Interviewer: The target is the YbjN domain-containing protein from Corynebacterium.

Target sequence: MISAVTLERVRSAMQYFGIELAPHEEIATANLNGYPVTFAVIGRAILIVRADCTTDEPVADGNPAKFLACNHFNAFNFQCKAAIMDRIENIVIRTECEIMVAAGMTDDQLRAALKESVDHILQAQKAIAQLADSMS

Starting minibinder: GKKELLKQLKDALVNSYKNGNAEVFVKFFKYWLKKNFGVEVDIEAEDLAGDKRTDKKYKAFEREVERILS

Computed backbone of the complex, before any changes:
């Protein structure tokens, strides 16, 4: 049955994979493969799945490698995107999938979308780290 | 060298607006350009949008980078 995608349905779908998400009002989180991963549903229309990697590199004296790696990743990958964020002047690499959910999903569709999105954002983190190392 | 890296970074910076967070890239680019070439540019993330590339501010930025690369 196709139904609206809610954060509670996202939590239930992830529990199907044995992954418990911690709720925080409008988001839910877990640590997956060492990355903080965030799940959110925006305006009943967009499901966000994102991973963040905080680095020890300052924005001011940072190596350009991570900026170039994210640019390269985005040029050749269309299933998620990478952005560089700033947390207290340190570089954070964010990988994110946006899933259009306004029409609703079955439970099977939601499970598949979440598994695919989580796999993509985590694989993206590893790919970007490898690209940045090769560019150093 | 530094000039080749500048060309790569400028291209990546211009692309960054499409990915939803050019602000950190602009901040990094300004620091990097000043450190490596002693040049300051007056550019912000909103100036990198595709429809802003005919504006005087973006054109001035582009000319300054081209001057360094020449």
């Amino acid at each position: 049955m196709i139904s609206a995608v809610t954060l509670e349905r996202v939590r239930s779908a992830m529990q199907y994979f044995g992954i418990e998400l911690a709720p925080h009002e409008e988001i839910a989180t877990a640590n997956l493969n060492g990355y903080p991963v965030t799940f959110a549903v925006i305006g009943r229309a967009i499901l966000i799945v994102r991973a963040d990697c905080t680095t020890d590199e300052p924005v001011a004296d940072g190596n350009p490698a991570k900026f170039l790696a994210c640019n390269h990743f985005n040029a050749f990958n269309f299933q998620c995107k990478a952005a560089i964020m700033d947390r207290i002047e340190n570089i954070v690499i964010r990988t994110e999938c946006e899933i259009m959910v306004a029409a609703g999903m079955t439970d099977d569709q939601l499970r598949a979308a979440l598994k695919e999105s989580v796999d993509h954002i985590l694989q993206a983190q590893k790919a970007i780290a490898q690209l940045a190392d090769s560019m150093s | 060298g530094k000039k080749e890296l500048l060309k790569q970074l400028k291209d990546a910076l211009v692309n960054s607006y499409k990915n939803g967070n050019a602000e950190v890239f602009v901040k990094f680019f300004k620091y990097w350009l000043k450190k490596n070439f002693g040049v300051e540019v007056d550019i912000e993330a909103e100036d990198l949008a595709g429809d802003k590339r005919t504006d005087k501010k973006y054109k001035a930025f582009e000319r300054e980078v081209e001057r360094i690369l020449s």

Designer: Every structure and binding outcome here comes from prediction rather than measurement.

Interviewer: The first trial puts Ala12Tyr/Asn21Glu into the binder. Is this variant predicted to bind the target more strongly?

Designer: No, it is predicted to bind far more weakly, so the starting design stays. In the binder's first helix, Tyr12 meets target Asn71 as alanine does. In its second, position 21 shifts from target Met85 to Ala83. The binder also loses its hydrogen bond from Asn15 to target Asn71, and the contacts of its Asn19 and Val24 with target Asn74 and Val59. The larger side chains may displace both helices, though neither replacement is tested alone.

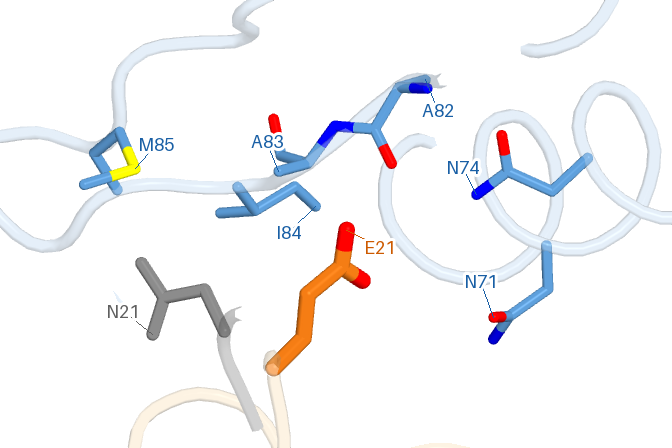
Asn21Glu near target Ala83 and Met85, with the old side chain gray, the new one orange and target residues blue. Throughout, dashed lines are the polar contacts of just the one model drawn; only those that persist from model to model count as bonds in the text.

Interviewer: How does Arg67Lys bind compared with the best design so far?

Designer: Its predicted binding is about the same, and it is not kept. Binder position 67 lies in the third helix, where neither positively charged side chain makes lasting contact with the target.

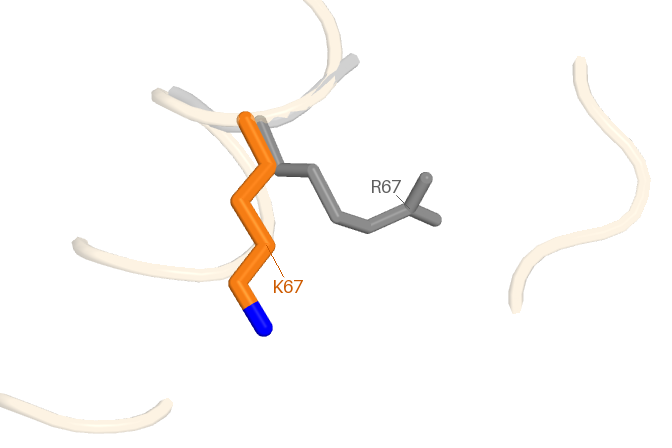
Arg67Lys, with no target residue near enough to draw.

Interviewer: If Asn19Tyr/Phe25Val goes into the binder, is the complex more or less stable?

Designer: More stable, as modelled, and both replacements carry forward. Binder Tyr19 keeps the contact with target Asn74 and also reaches Lys81, while binder Val25 still meets target Phe67. Elsewhere, binder Gln8 gains target Leu68, and binder Asp11 and Tyr31 form hydrogen bonds to target Asn71 and the Ala60 backbone, respectively. These gains apparently outweigh losing binder Lys35's salt bridge to target Asp61 and binder Val24's contacts with target Val59 and Met85. The credit belongs to the pair.

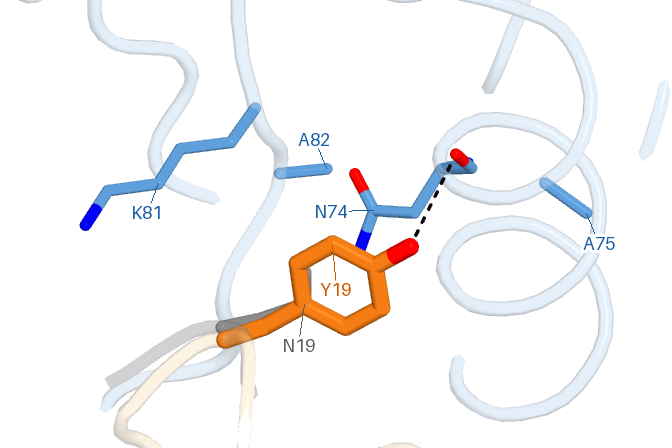
Asn19Tyr beside target Asn74 and Lys81.

Interviewer: For binding, is Tyr31Phe an upgrade or a downgrade?

Designer: Neither; it is a predicted sideways move, so tyrosine stays. This second-helix ring rests against target Ala60 and Gly62 either way. Removing the hydroxyl removes the hydrogen bond to Ala60's backbone, which therefore seems to contribute little.

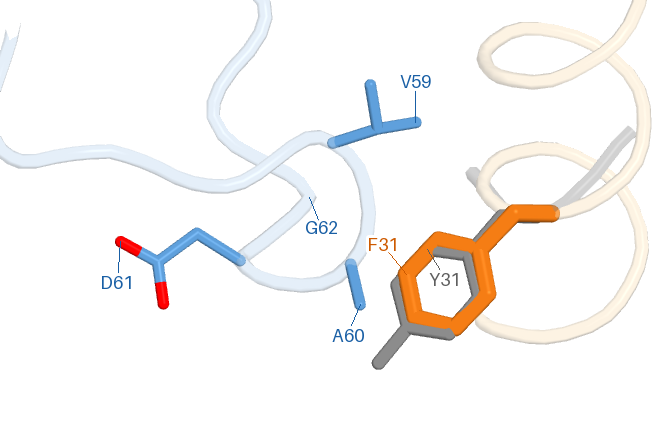
Tyr31Phe beside target Ala60 and Gly62.

Interviewer: Is the Asn21Asp variant predicted to bind more strongly?

Designer: Yes, stronger binding is predicted, making it the best design so far. Where asparagine contacts only target Ala83, aspartate also meets Ile84 and hydrogen-bonds to its backbone. A carboxylate is a good acceptor for a backbone NH, which probably helps fasten the binder's second helix to this target strand.

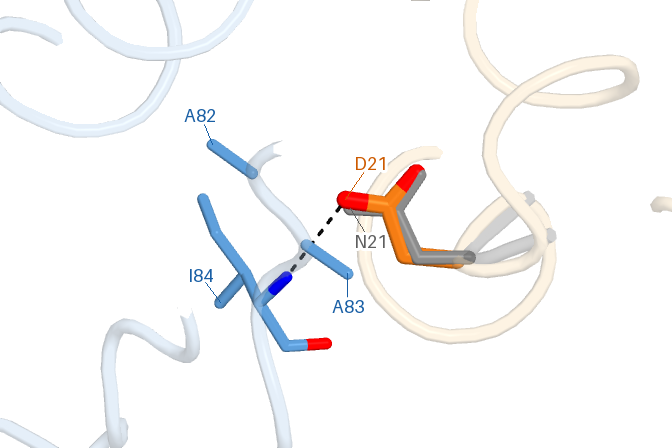
Asn21Asp next to target Ala82, Ala83 and Ile84.

Interviewer: Describe how Asp11Glu binds compared with the best design so far.

Designer: It is expected to bind about equally well, and is not adopted. Both acids hydrogen-bond from the binder's first helix to target Asn71, so the extra length seems to be accommodated without benefit.

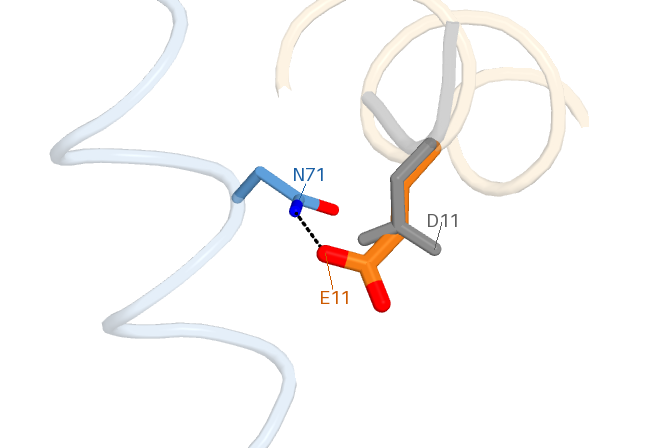
Asp11Glu with target Asn71.

Interviewer: Would Asp21Glu/Val24Ile make the complex more or less stable?

Designer: Much less stable in the prediction, so neither is kept. Binder Glu21 only grazes target Ala83 and Ile84, without aspartate's backbone hydrogen bond. Nearby, binder Ile24 retains valine's contacts with target Ile84 and Asp86 but loses Phe67 and Met85. Each replacement adds just one carbon, suggesting a close fit against this strand, though either could be responsible.

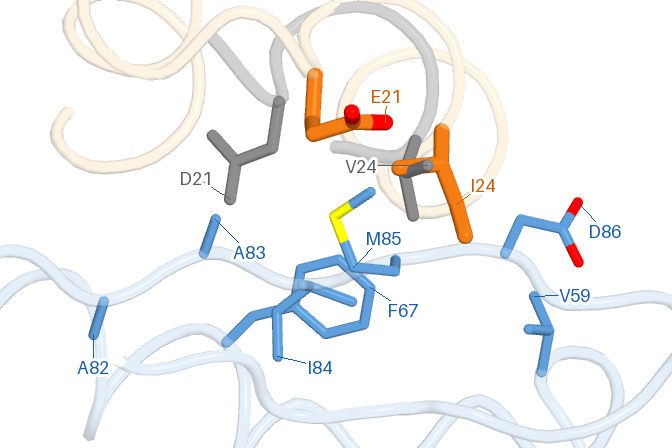
Asp21Glu/Val24Ile among target Phe67, Ala83, Ile84, Met85 and Asp86.

Interviewer: Is Phe28Leu an upgrade or a downgrade for binding?

Designer: A large predicted downgrade, so phenylalanine stays. From the binder's second helix, Phe28 touches target Val59, Gly62, Asn63, Pro64 and Phe67, whereas leucine reaches only Gly62. New contacts appear elsewhere, including binder Trp32 with target Gly62, but the first helix loses its hydrogen bonds to target Asn71. Being hydrophobic is apparently insufficient here; the site seems to need a broad, flat ring.

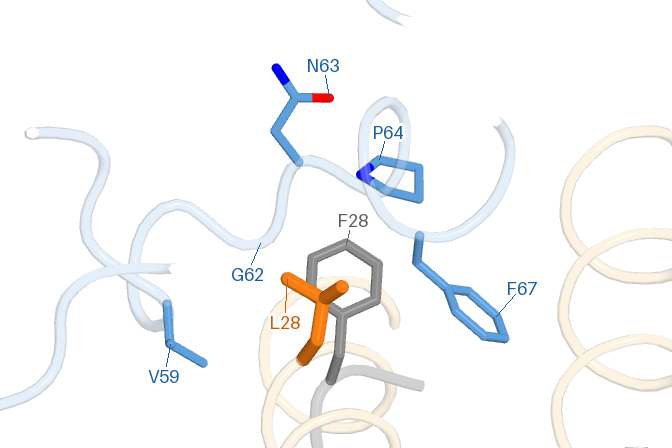
Phe28Leu amid target Val59, Gly62, Asn63, Pro64 and Phe67.

Interviewer: Is Asp11Glu/Val25Tyr/Tyr31Phe predicted to bind more strongly?

Designer: Yes, its computed binding is stronger, and all three replacements carry forward. Binder Tyr25 keeps valine's contact with target Phe67, hydrogen-bonds to that residue's backbone and reaches target Ile84, against which binder Asp21 no longer nestles. Binder Glu11 now only brushes target Asn71, and binder Phe31 lies against target Ala60 and Gly62 without a hydrogen bond. Since the replacements at 11 and 31 are each neutral in earlier trials, Tyr25 is the likeliest contributor, although it is not tested alone.

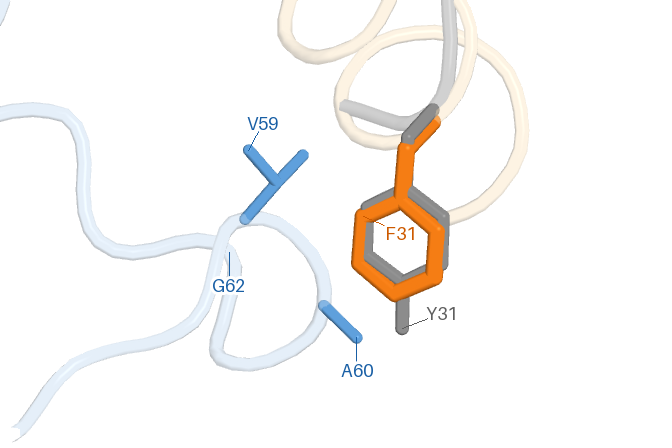
Tyr31Phe alongside target Val59, Ala60 and Gly62.

Interviewer: How does Tyr25Trp/Phe28Asn compare with the best design so far?

Designer: It is modelled as binding far more weakly, and is dropped. Binder Trp25 adds target Cys70 and Asn71 to tyrosine's contacts but lacks the hydrogen bond to target Phe67. Binder Asn28 still touches Phe67 and hydrogen-bonds to the backbone of target Asn63, yet gives up Val59, Gly62 and Pro64. A new polar bond may be poor compensation for the lost ring, though tryptophan could share the blame.

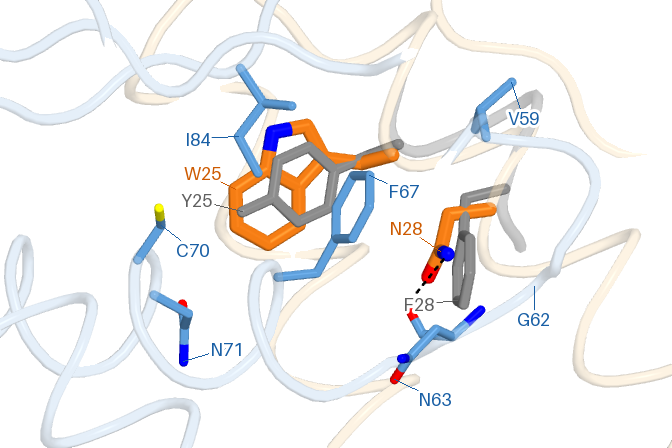
Tyr25Trp/Phe28Asn near target Asn63, Phe67, Cys70, Asn71 and Ile84.

Interviewer: With Tyr19Gly/Phe28Tyr/Phe31Arg, is the complex more or less stable?

Designer: It is predicted to be far less stable, and none of these is retained. The variant cannot be placed reliably on the target, so contacts cannot explain the result. Chemically, glycine removes the ring beside target Asn74 and tends to loosen helices, tyrosine brings a hydroxyl into the site around target Pro64, and arginine puts a charge by target Ala60. Any of these could matter.

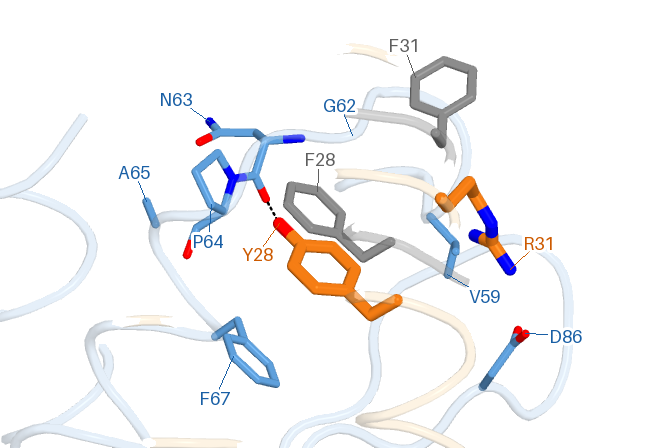
Phe28Tyr/Phe31Arg with target Val59, Gly62, Pro64 and Phe67.

Interviewer: Is Leu9Arg/Phe31Ile an upgrade or a downgrade?

Designer: A steep downgrade in predicted binding, so both are left out. In the best design so far, first-helix Leu9 lies against target Pro64 and Leu68, and binder Phe31 covers target Ala60 and Gly62. Arginine may be costly to bury on that nonpolar patch, and isoleucine may fit less well than a ring, but the variant's placement is too uncertain to tell.

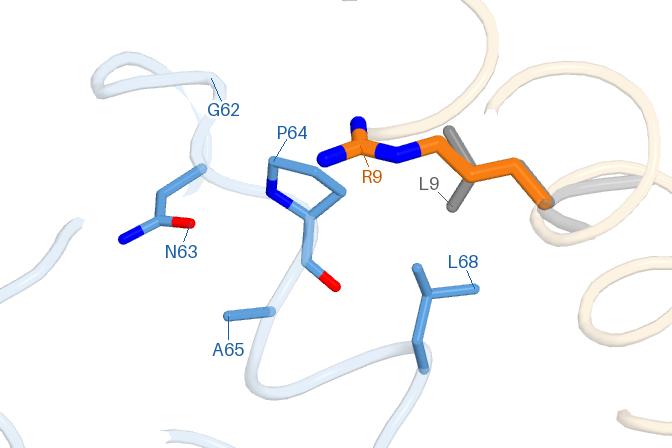
Leu9Arg, overlaid on the earlier design's pose, near target Pro64 and Leu68.

Interviewer: Is Phe28Asp predicted to bind more strongly?

Designer: No, far weaker binding is predicted, and phenylalanine remains. No dependable arrangement of the complex emerges. This single replacement swaps the ring spanning target Val59, Pro64 and Phe67 for a short, charged group, which probably leaves the site unfilled and resists leaving water.

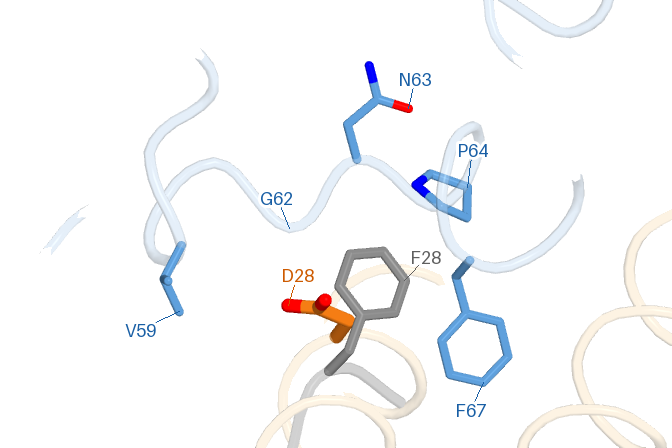
Phe28Asp beside target Val59, Pro64 and Phe67.

Interviewer: Describe how Glu11Tyr/Ala12Val/Phe28His binds relative to the best design so far.

Designer: Much more weakly, according to the prediction, so it is set aside. Binder Tyr11 meets target Asn71 more fully than glutamate does, and binder Val12 keeps alanine's contact there. Binder His28 hydrogen-bonds to the backbone of target Asn63 and touches Gly62 and Phe67, but loses Val59 and Pro64. The hydrogen bond from binder Asn15 to target Asn71 also disappears. The smaller, more polar ring, crowding around Asn71, or both could account for this.

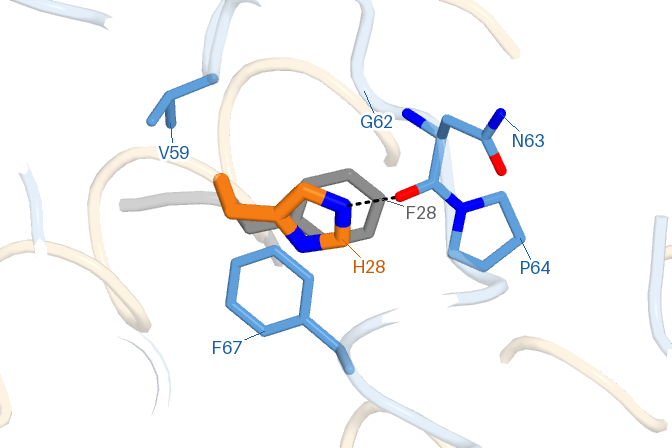
Phe28His among target Gly62, Asn63, Pro64 and Phe67.

Interviewer: If Ala12Glu/Val24Phe/Phe28Ala goes in, is the complex more or less stable?

Designer: Far less stable, as computed, and nothing carries forward. The variant has no trustworthy position on the target, so its contacts are unknown. It introduces a charge by target Asn71 and bulk by target Ile84 and Asp86, while removing the ring by target Pro64. A new ring at binder position 24 apparently does not rescue this combination.

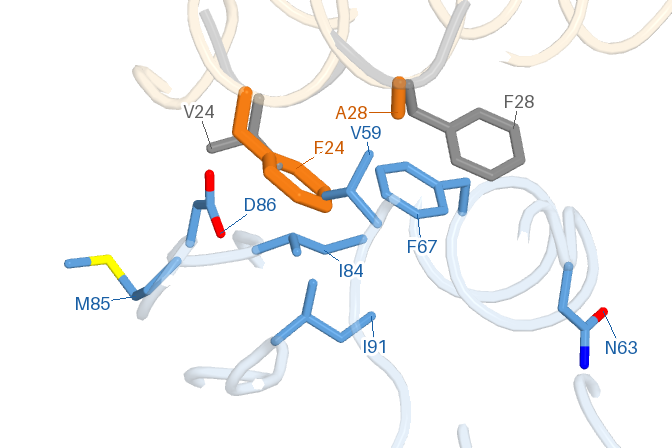
Val24Phe/Phe28Ala, overlaid on the earlier design's pose, near target Val59, Phe67, Ile84 and Asp86.

Interviewer: For binding, is Leu9Ala/Tyr25Glu an upgrade or a downgrade?

Designer: A large predicted downgrade, so neither is adopted. With the modelled complex too uncertain to read, only the old contacts offer clues. Alanine probably falls short of leucine's reach to target Pro64 and Leu68, and glutamate offers a charge where tyrosine lays a ring against target Phe67 and Ile84. The trial cannot separate these effects.

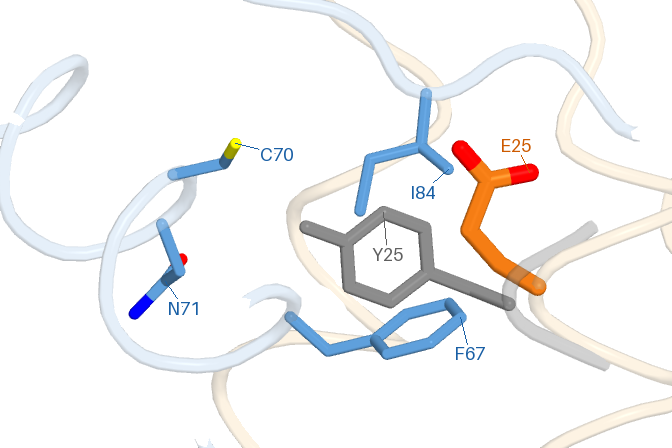
Tyr25Glu, overlaid on the earlier design's pose, beside target Phe67 and Ile84.

Interviewer: Is Asn15Asp predicted to bind more strongly?

Designer: No, predicted binding is comparable, so asparagine stays. Either side chain hydrogen-bonds from the binder's first helix to target Asn71, suggesting that the charge makes little difference here.

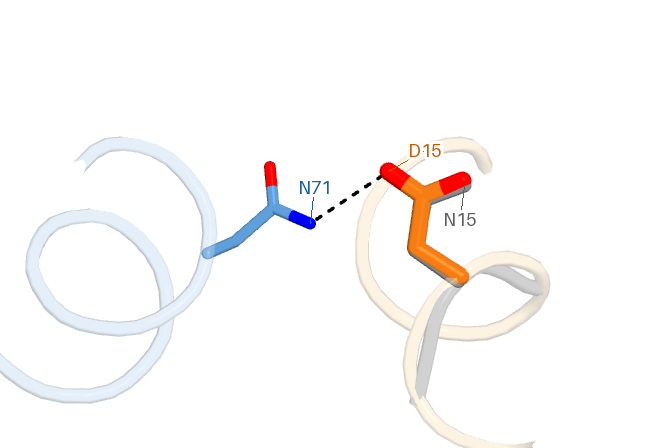
Asn15Asp with target Asn71.

Interviewer: Which design is best overall?

Designer: The one from the ninth trial, which differs from the start by Asp11Glu/Asn19Tyr/Asn21Asp/Phe25Tyr/Tyr31Phe. It is predicted to bind far better than the starting design, and its interface is modelled with confidence.

Final sequence: GKKELLKQLKEALVNSYKYGDAEVYVKFFKFWLKKNFGVEVDIEAEDLAGDKRTDKKYKAFEREVERILS

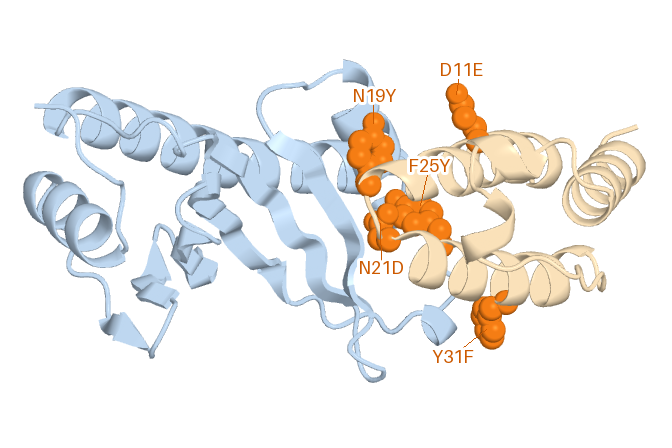
The whole final complex, with the target pale blue, the binder pale orange and side chains that differ from the start as orange spheres.

Interviewer: What does this target want from a binder?

Designer: Above all, the predictions favor phenylalanine at binder position 28, against target Val59, Pro64, Phe67 and the Gly62–Asn63 loop. Leucine or aspartate alone is very costly there, and every combination replacing it also fares much worse. On the same helix, they favor aspartate at 21 for the backbone of target Ile84, compact valine at 24, and probably tyrosine at 25, which offers target Phe67 both a ring and a hydrogen bond. Either phenylalanine or tyrosine serves at 31. Binder Lys27 forms a salt bridge with target Asp86, though its importance is untested.

On the binder's first helix, the favored design has leucine at 9 for target Pro64 and Leu68, small alanine at 12 by target Asn71, and tyrosine at 19 by target Asn74. Binder positions 11 and 15 tolerate the similar polar side chains tried. The predictions discourage charge or lost bulk at 9, an acid at 25, and larger side chains at 12, 21 and 24, although those warnings all come from combined replacements.